A patch of protein surface that mixes greasy side chains with charges and exposed backbone sets a binder a double task: it must cover the nonpolar groups while giving partners to any polar groups it takes away from water. The target here, large ribosomal subunit protein uL22 from an Omnitrophica bacterium, offers such a patch on its helices and adjoining loops. The binder is an antibody Fv.

Target sequence: MVSRSIARYIRVSTRKTGNVLDLVRGLPVVKAESVLDTINKRPAIYIKRALRSAVDSAEKKSKLTPADLYISMVKADKGPSLKRYRAASMGRATMIKHRTTHITLELDKIKRPEVKTIKEEARNKAKVKPQKVKIRKTSSKKEGA

Starting design: VH: QVQLQESGPGLVKPSETLSLTCTVSGFSLEYSMWHWVRQAPGKGLEWLGVIIPDLLTLYNTPFTSRLTISVDTSKNQFSLKLSSVTAADTAVYYCAREEKSGSLHWGQGTLVTVSS VL: EIVLTQSPDFQSVTPKEKVTITCRASQSVYNLLHWYQQKPDQSPKLLIKHASTLQSGIPSRFSGSGSGTDFTLTINSLEAEDAATYYCQQNAILSTTFGQGTKLEIK

Predicted starting complex, target first:
Amino acid sequence: MVSRSIARYIRVSTRKTGNVLDLVRGLPVVKAESVLDTINKRPAIYIKRALRSAVDSAEKKSKLTPADLYISMVKADKGPSLKRYRAASMGRATMIKHRTTHITLELDKIKRPEVKTIKEEARNKAKVKPQKVKIRKTSSKKEGA
Amino acid sequence: QVQLQESGPGLVKPSETLSLTCTVSGFSLEYSMWHWVRQAPGKGLEWLGVIIPDLLTLYNTPFTSRLTISVDTSKNQFSLKLSSVTAADTAVYYCAREEKSGSLHWGQGTLVTVSS
Amino acid sequence: EIVLTQSPDFQSVTPKEKVTITCRASQSVYNLLHWYQQKPDQSPKLLIKHASTLQSGIPSRFSGSGSGTDFTLTINSLEAEDAATYYCQQNAILSTTFGQGTKLEIK
């Protein structure tokens, strides 16, 4: 683990945040930033901030750049609910609970491919099976299509 | 194992809409990146666009006005519609899933011919 | 937009010789570049991921090198079944792109 960032008390659903984290988990930082920049959802804003914080830490501590890093761990944990009161009809107040989420993000250094290739072949036999791939020729014209 | 299969009409008339469906088995569409790529006869690979269900859709710039990519999670399918087609749209169309490495896992491809 | 330019477009090669194919990116793609082999009437087949990591089941005569903007696919001892078209793909940004292809034929 090269660096860690924790964003606490963010005001987004833990489930929605987890969905975006699942998409970027394990990605190189450069790719993760591209994906997060394109997603138009609130969790992506907070995740991107946490990612930048972890990258800045890695640059300061280890002189690593985004190109050297990948997201080795991310999680979203439920934080405490924040209570807010809104005026309601007839002089009453309605309690509104705002859910909060904690994001933990860790970066690690990308392993060098040549060393990984030699050892990964020895350990990860047939990790991704070769696919027989062929272009399916279209049959004659389909009726009713 | 993830399997992708393209389906749709092999012949489309000019000016009409080309419509294809990719049926995915062995993996849920959610939280993955799903691509369409085409290859005109004798030509190279051309990326058309990507969809991440419920999060984003991004199209290659030349196709922004004609291309629609959509998802039907209940059928575990994603689809391509390309409007106002011409003979230049004749190609083998591939659907693909993006692996974590960024490389693509390809379907079999289906030839679509645009002709009168 | 990241443009990938392959060289050569076409090469006729004697069996058992070494073949080198290059891919140049218009801007850095780091190590997020992949190589595919495509034979007639087939879908592209992944050979190399992340510039240099050999995909499981691919013969060790294939290797890849490079980072940033300049990448190389090498076939150390060409076999007849290696006659195909080869493509590089960058995936450093969400809008992926492909090189124009390099066709290898056997003399």
């Amino acid at each position: 683990m090269v660096s860690r960032s924790i964003a606490r008390y963010i005001r987004v659903s833990t489930r929605k945040t987890g969905n975006v984290l699942d998409l970027v988990r394990g990605l190189p930082v450069v790719k993760a930033e591209s994906v997060l920049d394109t997603i138009n959802k609130r969790p992506a804003i907070y995740i991107k901030r946490a990612l930048r914080s972890a990258v800045d830490s890695a640059e300061k501590k280890s002189k690593l750049t985004p190109a050297d890093l990948y997201i080795s761990m991310v999680k979203a944990d439920k934080g405490p609910s924040l209570k807010r009161y809104r005026a309601a009809s007839m002089g009453r107040a309605t309690m509104i609970k705002h859910r909060t989420t904690h994001i933990t993000l860790e970066l690690d250094k990308i392993k060098r491919p040549e060393v990984k290739t030699i050892k990964e072949e020895a350990r990860n036999k047939a990790k991704v099976k070769p696919q027989k791939v062929k272009i399916r020729k279209t049959s004659s014209k389909k009726e009713g299509a | 194992q993830v399997q992708l299969q393209e389906s749709g009409p092999g012949l489309v008339k000019p000016s009409e809409t080309l419509s294809l469906t990719c049926t995915v088995s062995g993996f849920s569409l959610e939280y993955s990146m799903w691509h369409w790529v085409r290859q005109a006869p004798g030509k190279g690979l051309e990326w058309l666009g990507v969809i991440i269900p419920d999060l984003l859709t991004l199209y290659n710039t030349p196709f922004t006005s004609r291309l629609t990519i959509s998802v039907d999670t209940s059928k575990n399918q994603f689809s391509l519609k390309l409007s106002s087609v011409t003979a230049a749209d004749t190609a083998v169309y591939y659907c693909a899933r993006e692996e974590k490495s960024g490389s693509l896992h390809w379907g079999q491809g289906t030839l679509v011919t645009v002709s009168s | 937009e990241i443009v990938l330019t392959q060289s050569p477009d076409f090469q006729s090669v004697t069996p058992k010789e070494k073949v080198t194919i290059t891919c140049r990116a218009s801007q850095s793609v780091y190590n997020l570049l992949h190589w595919y082999q495509q034979k007639p009437d087939q879908s592209p087949k992944l050979l190399i991921k992340h510039a240099s990591t050999l995909q499981s089941g691919i013969p060790s005569r294939f290797s890849g090198s490079g980072s940033g903007t300049d990448f190389t696919l090498t076939i150390n001892s060409l076999e007849a079944e290696d006659a195909a078209t080869y493509y590089c793909q960058q995936n450093a940004i969400l809008s992926t792109t492909f090189g124009q292809g390099t066709k290898l034929e056997i003399k």

Every structure and effect on binding described here is a prediction model's presumably reasonable guess, and none has been measured. Numbering runs sequentially along each chain, without an antibody scheme, and binder residues are marked heavy or light.

At the start, heavy Met33 and Ile52 rest on target Leu23, with the methionine also reaching target Lys31 and Val35. Heavy Glu98 forms a salt bridge with that lysine. This design is the first running best.

## Variant 1: light 32

Problem: Light Leu32, in CDR-L1, rests against target Pro28. What does light Leu32→Ile do?

Solution: The variant ranks about level with the start, which remains the running best. The pose shifts, but isoleucine still meets target Pro28, so either isomer seems able to supply this nonpolar contact.

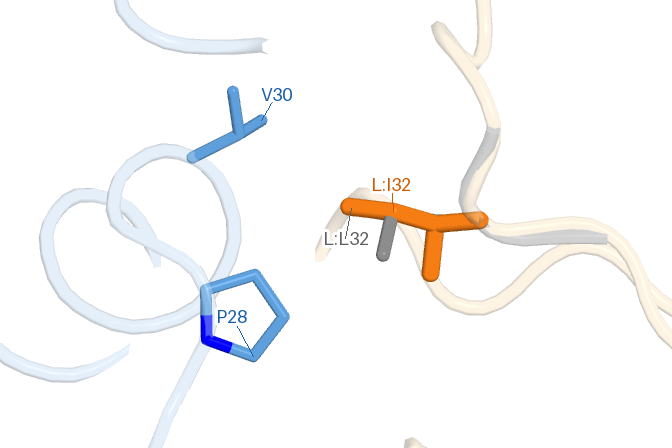
Light Leu32→Ile near target Pro28 and Val30, the old binder laid onto the new pose, with the old side chain gray, the new one orange and target residues blue. Each close-up shows one of several predicted models, with close polar atoms joined by dashes; the description keeps to bonds found in a majority of the models.

## Variant 2: light 92

Problem: Light Ala92, in CDR-L3, only grazes target Val30, Lys31 and Ser34. How does light Ala92→Glu fare?

Solution: It gives a better predicted binder and is carried forward. The antibody adopts a different pose, yet glutamate just brushes the same residues. Attraction to target Lys31 may contribute, but the contacts do not explain the gain.

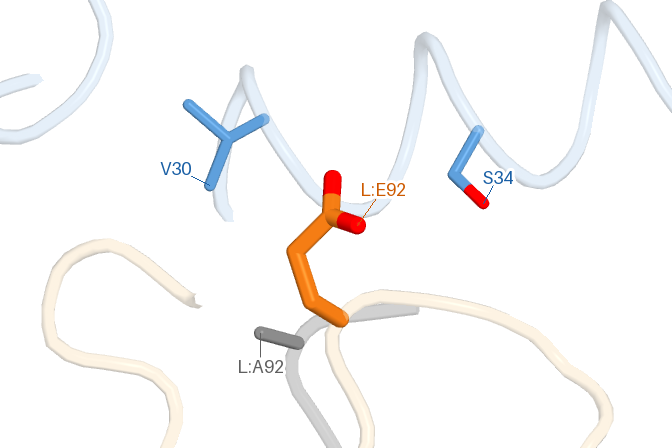
Light Ala92→Glu beside target Val30 and Ser34.

## Variant 3: light 30

Problem: The ring of light Tyr30, in CDR-L1, lies on target Val30 and Ala67, both in helices. What follows from light Tyr30→Trp?

Solution: The design ranks far lower and cannot be placed reliably on the target. The larger double ring probably fits poorly against these small side chains.

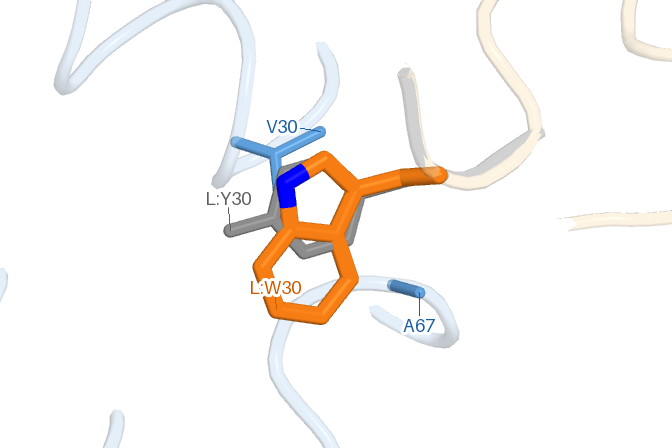
Light Tyr30→Trp overlaid on the earlier pose, with target Val30 and Ala67.

## Variant 4: heavy 31

Problem: In the running best, heavy Tyr31 of CDR-H1 hydrogen-bonds to target Asn19 and leans on both it and Asp22. What is the effect of heavy Tyr31→Gly?

Solution: This variant ranks higher and becomes the running best. The pose shifts, and glycine makes only faint contact with target Leu23. Losing the ring, or gaining backbone freedom, may let the loop settle in a way that outweighs the lost contacts.

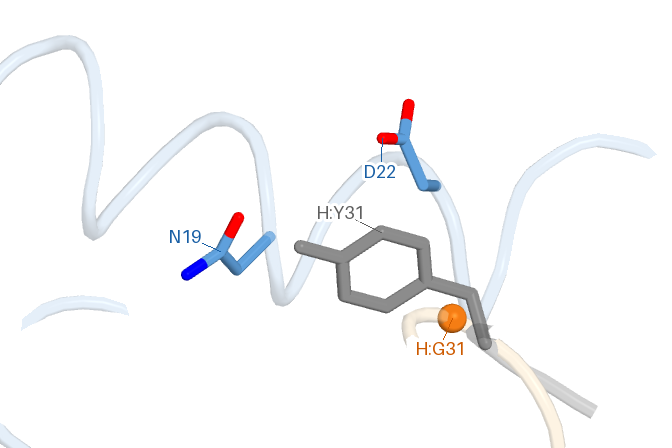
Heavy Tyr31→Gly beside target Asn19 and Asp22.

## Variant 5: light 94

Problem: Light Leu94, in CDR-L3, sits against Val35 and Thr38 on a target helix. Where does light Leu94→Trp rank?

Solution: It ranks far lower, with no dependable pose. Tryptophan is also hydrophobic, so its bulk and flat shape are the likely difficulty.

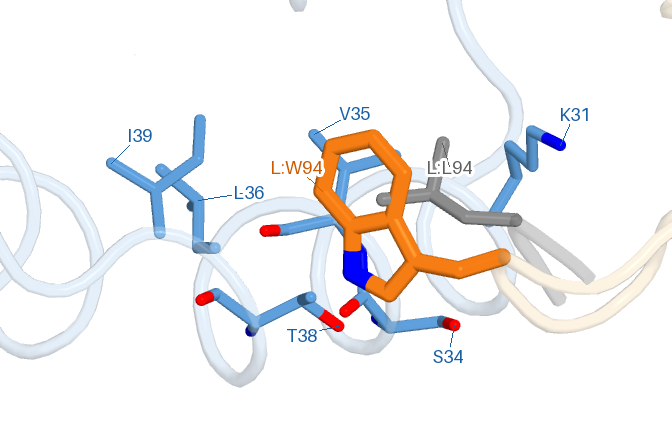
Light Leu94→Trp overlaid on the earlier pose, with target residues including Ser34, Val35 and Thr38.

## Variant 6: heavy 55

Problem: Heavy Leu55, in CDR-H2, covers target Val20. What happens with heavy Leu55→Asp?

Solution: The result is a much poorer predicted binder whose placement is uncertain. A carboxylate beside valine would presumably give up water without gaining a partner.

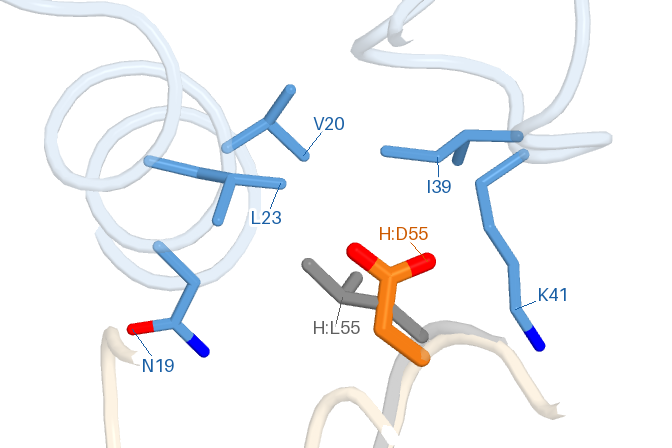
Heavy Leu55→Asp overlaid on the earlier pose, near target Val20, Leu23 and Lys41.

## Variant 7: light 94

Problem: Light Leu94 still contacts target Val35 and Thr38. How does light Leu94→Gln, similar in size but polar, compare?

Solution: It ranks far below the running best, and no trustworthy pose emerges. Together with the tryptophan result, this suggests that the position needs both moderate size and nonpolar character.

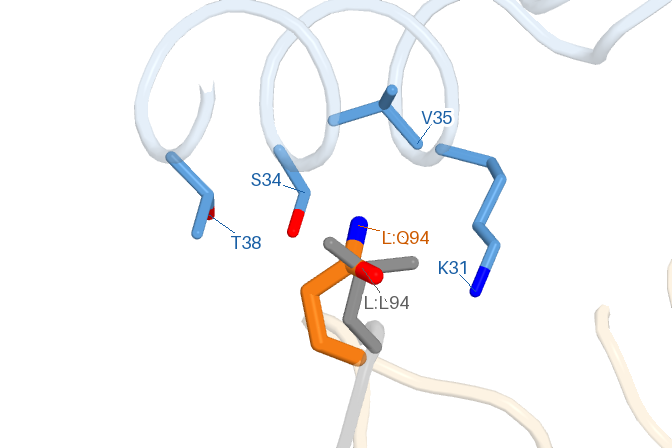
Light Leu94→Gln with target Lys31, Ser34, Val35 and Thr38.

## Variant 8: heavy 100

Problem: Heavy Lys100, in CDR-H3, hydrogen-bonds to the backbone of target Asp22, Leu23 and Arg25, where a helix gives way to a loop. What does heavy Lys100→Tyr do?

Solution: Predicted binding is far poorer. In a shifted pose, tyrosine merely skims target Arg25, Leu27 and Pro28, and the hydrogen bonds are gone. Lysine's ammonium group can serve several carbonyls at a helix end, a job that one hydroxyl on a rigid ring probably cannot do.

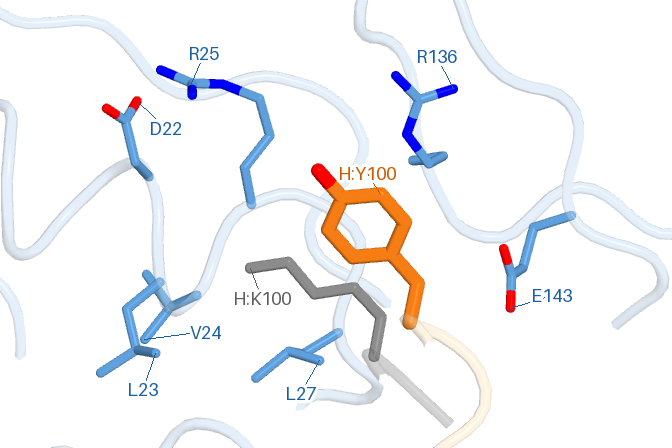
Heavy Lys100→Tyr with target residues including Asp22, Leu23, Arg25 and Leu27.

## Variant 9: light 32 and 91

Problem: Light Leu32 now lies against target Pro28 and Lys31, while light Asn91, in CDR-L3, makes backbone and side-chain hydrogen bonds to that lysine. What comes of light Leu32→Glu/Asn91→Phe?

Solution: The pair ranks much lower and leaves the pose unresolved. One mutation puts charge at a nonpolar contact and the other replaces a polar group with a bulky ring, so either or both could be responsible.

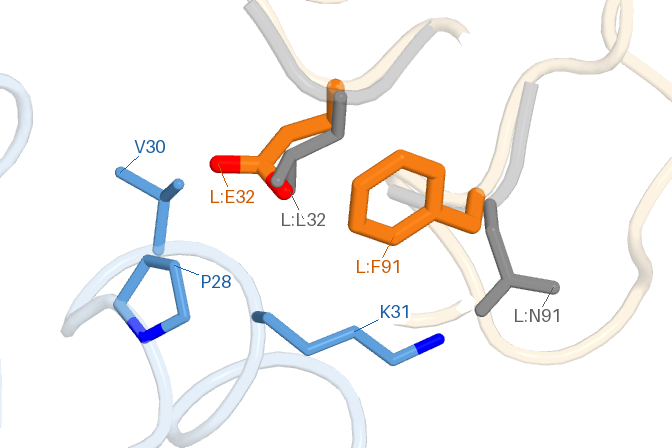
Light Leu32→Glu/Asn91→Phe overlaid on the earlier pose, with target Pro28, Val30 and Lys31.

## Variant 10: heavy 55

Problem: Heavy Leu55→His puts an imidazole where leucine meets target Val20. How does it rank?

Solution: It falls far lower, without a reliable pose. Histidine is mostly neutral, so negative charge cannot be the only difficulty at this position. Polarity or loss of leucine's shape would account for both histidine and aspartate.

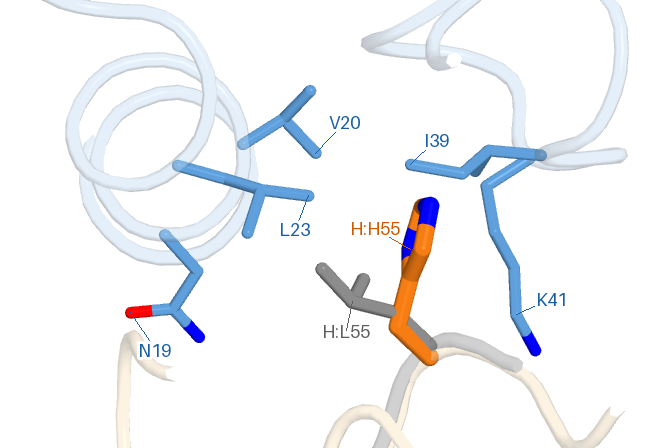
Heavy Leu55→His overlaid on the earlier pose, near target Asn19, Val20 and Leu23.

## Variant 11: heavy 52

Problem: Heavy Ile52, in CDR-H2, presses on target Leu23. What is the effect of heavy Ile52→Leu?

Solution: The variant is a far poorer predicted binder, and its position on the target is unclear. The isomers match in size and differ in branching, which suggests that this contact, or the loop bearing it, depends on exact shape.

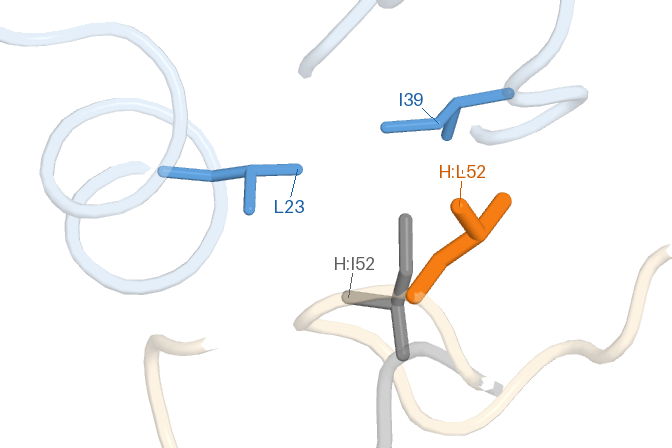
Heavy Ile52→Leu overlaid on the earlier pose, with target Leu23 and Ile39.

## Variant 12: heavy 56

Problem: Heavy Leu56, also in CDR-H2, touches target Thr38. How does heavy Leu56→Pro fare?

Solution: It ranks much lower and yields no credible pose. Proline has less reach, restricts the backbone and lacks an amide hydrogen, so it may distort the loop as well as lose the contact.

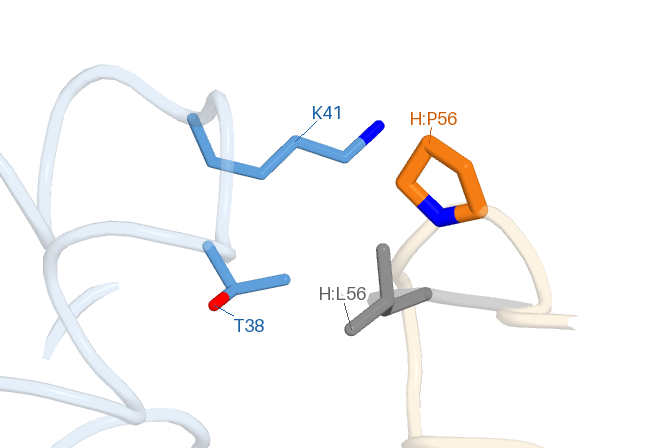
Heavy Leu56→Pro overlaid on the earlier pose, with target Thr38 and Lys41.

## Variant 13: heavy 55

Problem: Heavy Leu55→Gln offers target Val20 a flexible, uncharged amide in place of leucine's hydrocarbon. What results?

Solution: This is a much poorer predicted binder, with no settled placement. Aspartate, histidine and glutamine differ in shape but are all polar, so the simplest inference is a need for nonpolar contact.

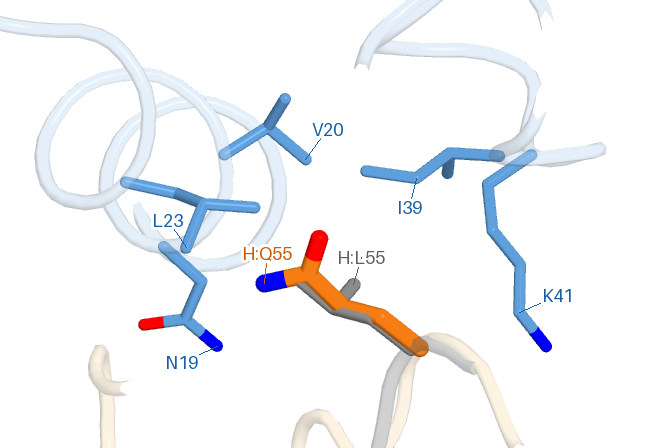
Heavy Leu55→Gln overlaid on the earlier pose, near target Val20, Leu23 and Ile39.

## Variant 14: light 92

Problem: Light Glu92 lightly brushes target Val30, Lys31 and Ser34. What does light Glu92→Asp, one carbon shorter, do?

Solution: The design ranks far lower. Aspartate grazes the same residues, but heavy Met33 loses its contact with target Val35, and light Leu32 its contact with target Lys31. Charge alone therefore seems not to explain glutamate's advantage; the shorter side chain may alter how the antibody sits.

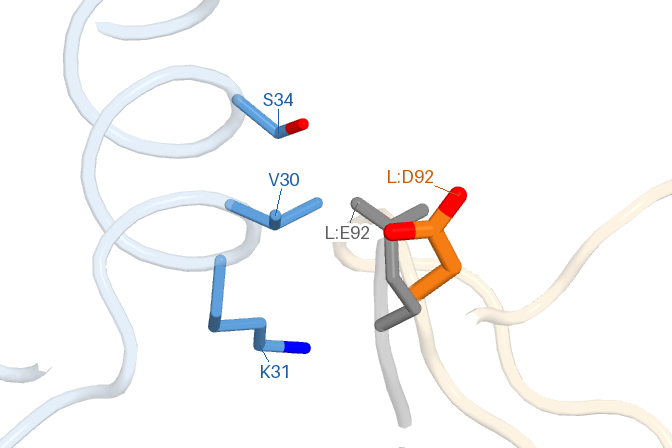
Light Glu92→Asp with target Val30, Lys31 and Ser34.

## Variant 15: heavy 34 and light 91

Problem: Heavy Trp34, in CDR-H1, has no consistent target contact, while light Asn91 bonds to target Lys31 through backbone and side chain. Where does heavy Trp34→Leu/light Asn91→Ser rank?

Solution: It ranks higher, and both mutations join the running best. Heavy Leu34 likewise lacks steady contact, and light Ser91 keeps only the backbone hydrogen bond. As the pose shifts, heavy Leu56 gains target Ile39 and heavy Met33 loses target Val35. This reseating may underlie the gain, which cannot be assigned to either mutation alone.

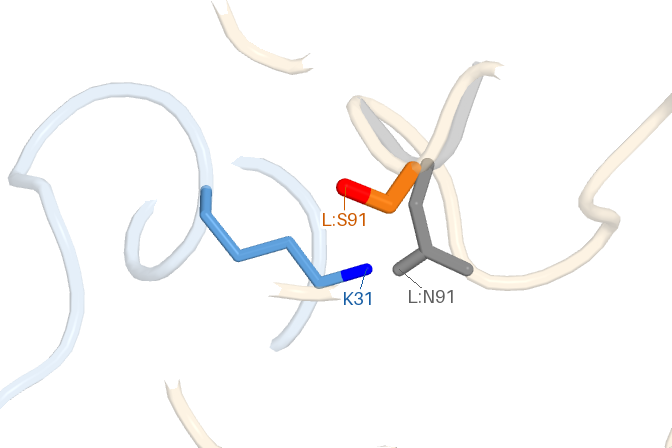
Light Asn91→Ser beside target Lys31, with the old binder laid onto the new pose.

## Variant 16: heavy 56

Problem: Heavy Leu56 now spans target Thr38 and Ile39. What happens with heavy Leu56→Ile?

Solution: Predicted binding is essentially unchanged, and leucine stays. Isoleucine reaches both residues in a shifted pose. Unlike proline, it presumably preserves both the loop's shape and its nonpolar reach.

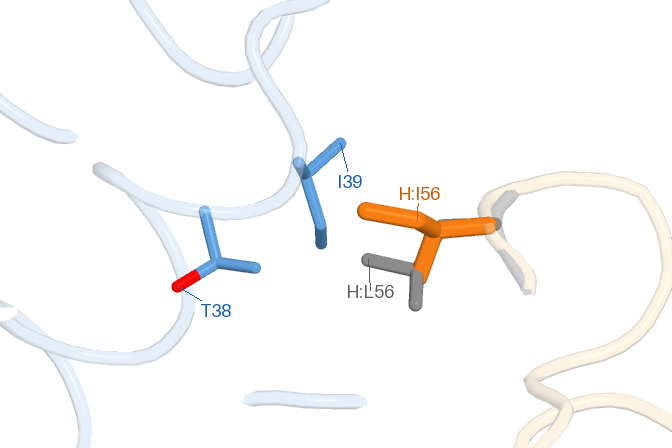
Heavy Leu56→Ile beside target Thr38 and Ile39, with the old binder laid onto the new pose.

## Variant 17: light 91 and 93

Problem: Light Ser91 has a backbone hydrogen bond to target Lys31, and light Ile93 skims target Lys31 and Ser34. How does light Ser91→Asp/Ile93→Gln compare?

Solution: It ranks about the same and is not carried forward. In a different pose, aspartate keeps the backbone bond and adds a salt bridge to target Lys31, while glutamine stays as peripheral as isoleucine. The cost of stripping water from the charge may cancel the bridge's benefit, or the mutations may offset each other.

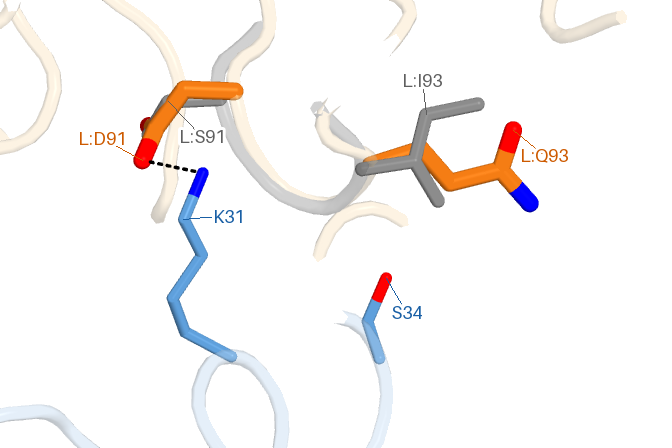
Light Ser91→Asp/Ile93→Gln with target Lys31 and Ser34.

## What the predictions favor

The best design overall is variant 15, a far better predicted binder than the start, with a confidently modelled interface. It carries heavy Tyr31→Gly/Trp34→Leu and light Asn91→Ser/Ala92→Glu.

Final design: VH: QVQLQESGPGLVKPSETLSLTCTVSGFSLEGSMLHWVRQAPGKGLEWLGVIIPDLLTLYNTPFTSRLTISVDTSKNQFSLKLSSVTAADTAVYYCAREEKSGSLHWGQGTLVTVSS VL: EIVLTQSPDFQSVTPKEKVTITCRASQSVYNLLHWYQQKPDQSPKLLIKHASTLQSGIPSRFSGSGSGTDFTLTINSLEAEDAATYYCQQSEILSTTFGQGTKLEIK

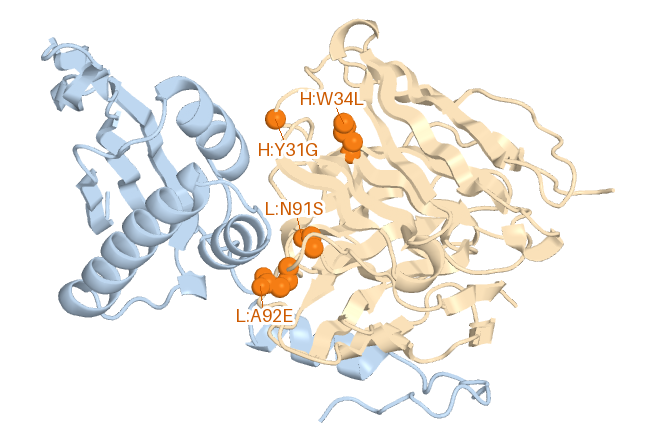
The whole final complex, with the target pale blue, the binder pale orange and side chains that differ from the start as orange spheres.

The predictions favor polar anchors set among closely fitted nonpolar side chains. Heavy Lys100 bonds to the backbone of target Asp22, Leu23 and Arg25, and tyrosine is no substitute. Target Lys31 receives a salt bridge from heavy Glu98, which is never varied, and a backbone hydrogen bond from light Ser91. A variant with a further salt bridge there shows no net gain.

Around these anchors, the favored side chains are light Tyr30 on target Val30 and Ala67, light Leu94 on target Val35 and Thr38, and heavy Ile52 on target Leu23. Heavy Met33 and Leu58, both untested, add contact with target Leu23 and Thr38 respectively. Heavy 56 and light 32 accept leucine or isoleucine. Heavy 55 prefers leucine to every polar replacement tried, although it is not among the final design's main contacts. At the margins, glycine at heavy 31 and glutamate at light 92 are favored, the latter ending with a backbone hydrogen bond to target Ser34.

The predictions argue against polar residues at heavy 55 and light 94, tryptophan at light 30 and 94, and proline at heavy 56. They also disfavor leucine at heavy 52 and aspartate at light 92, where branching and length appear to matter even when the chemistry is conserved.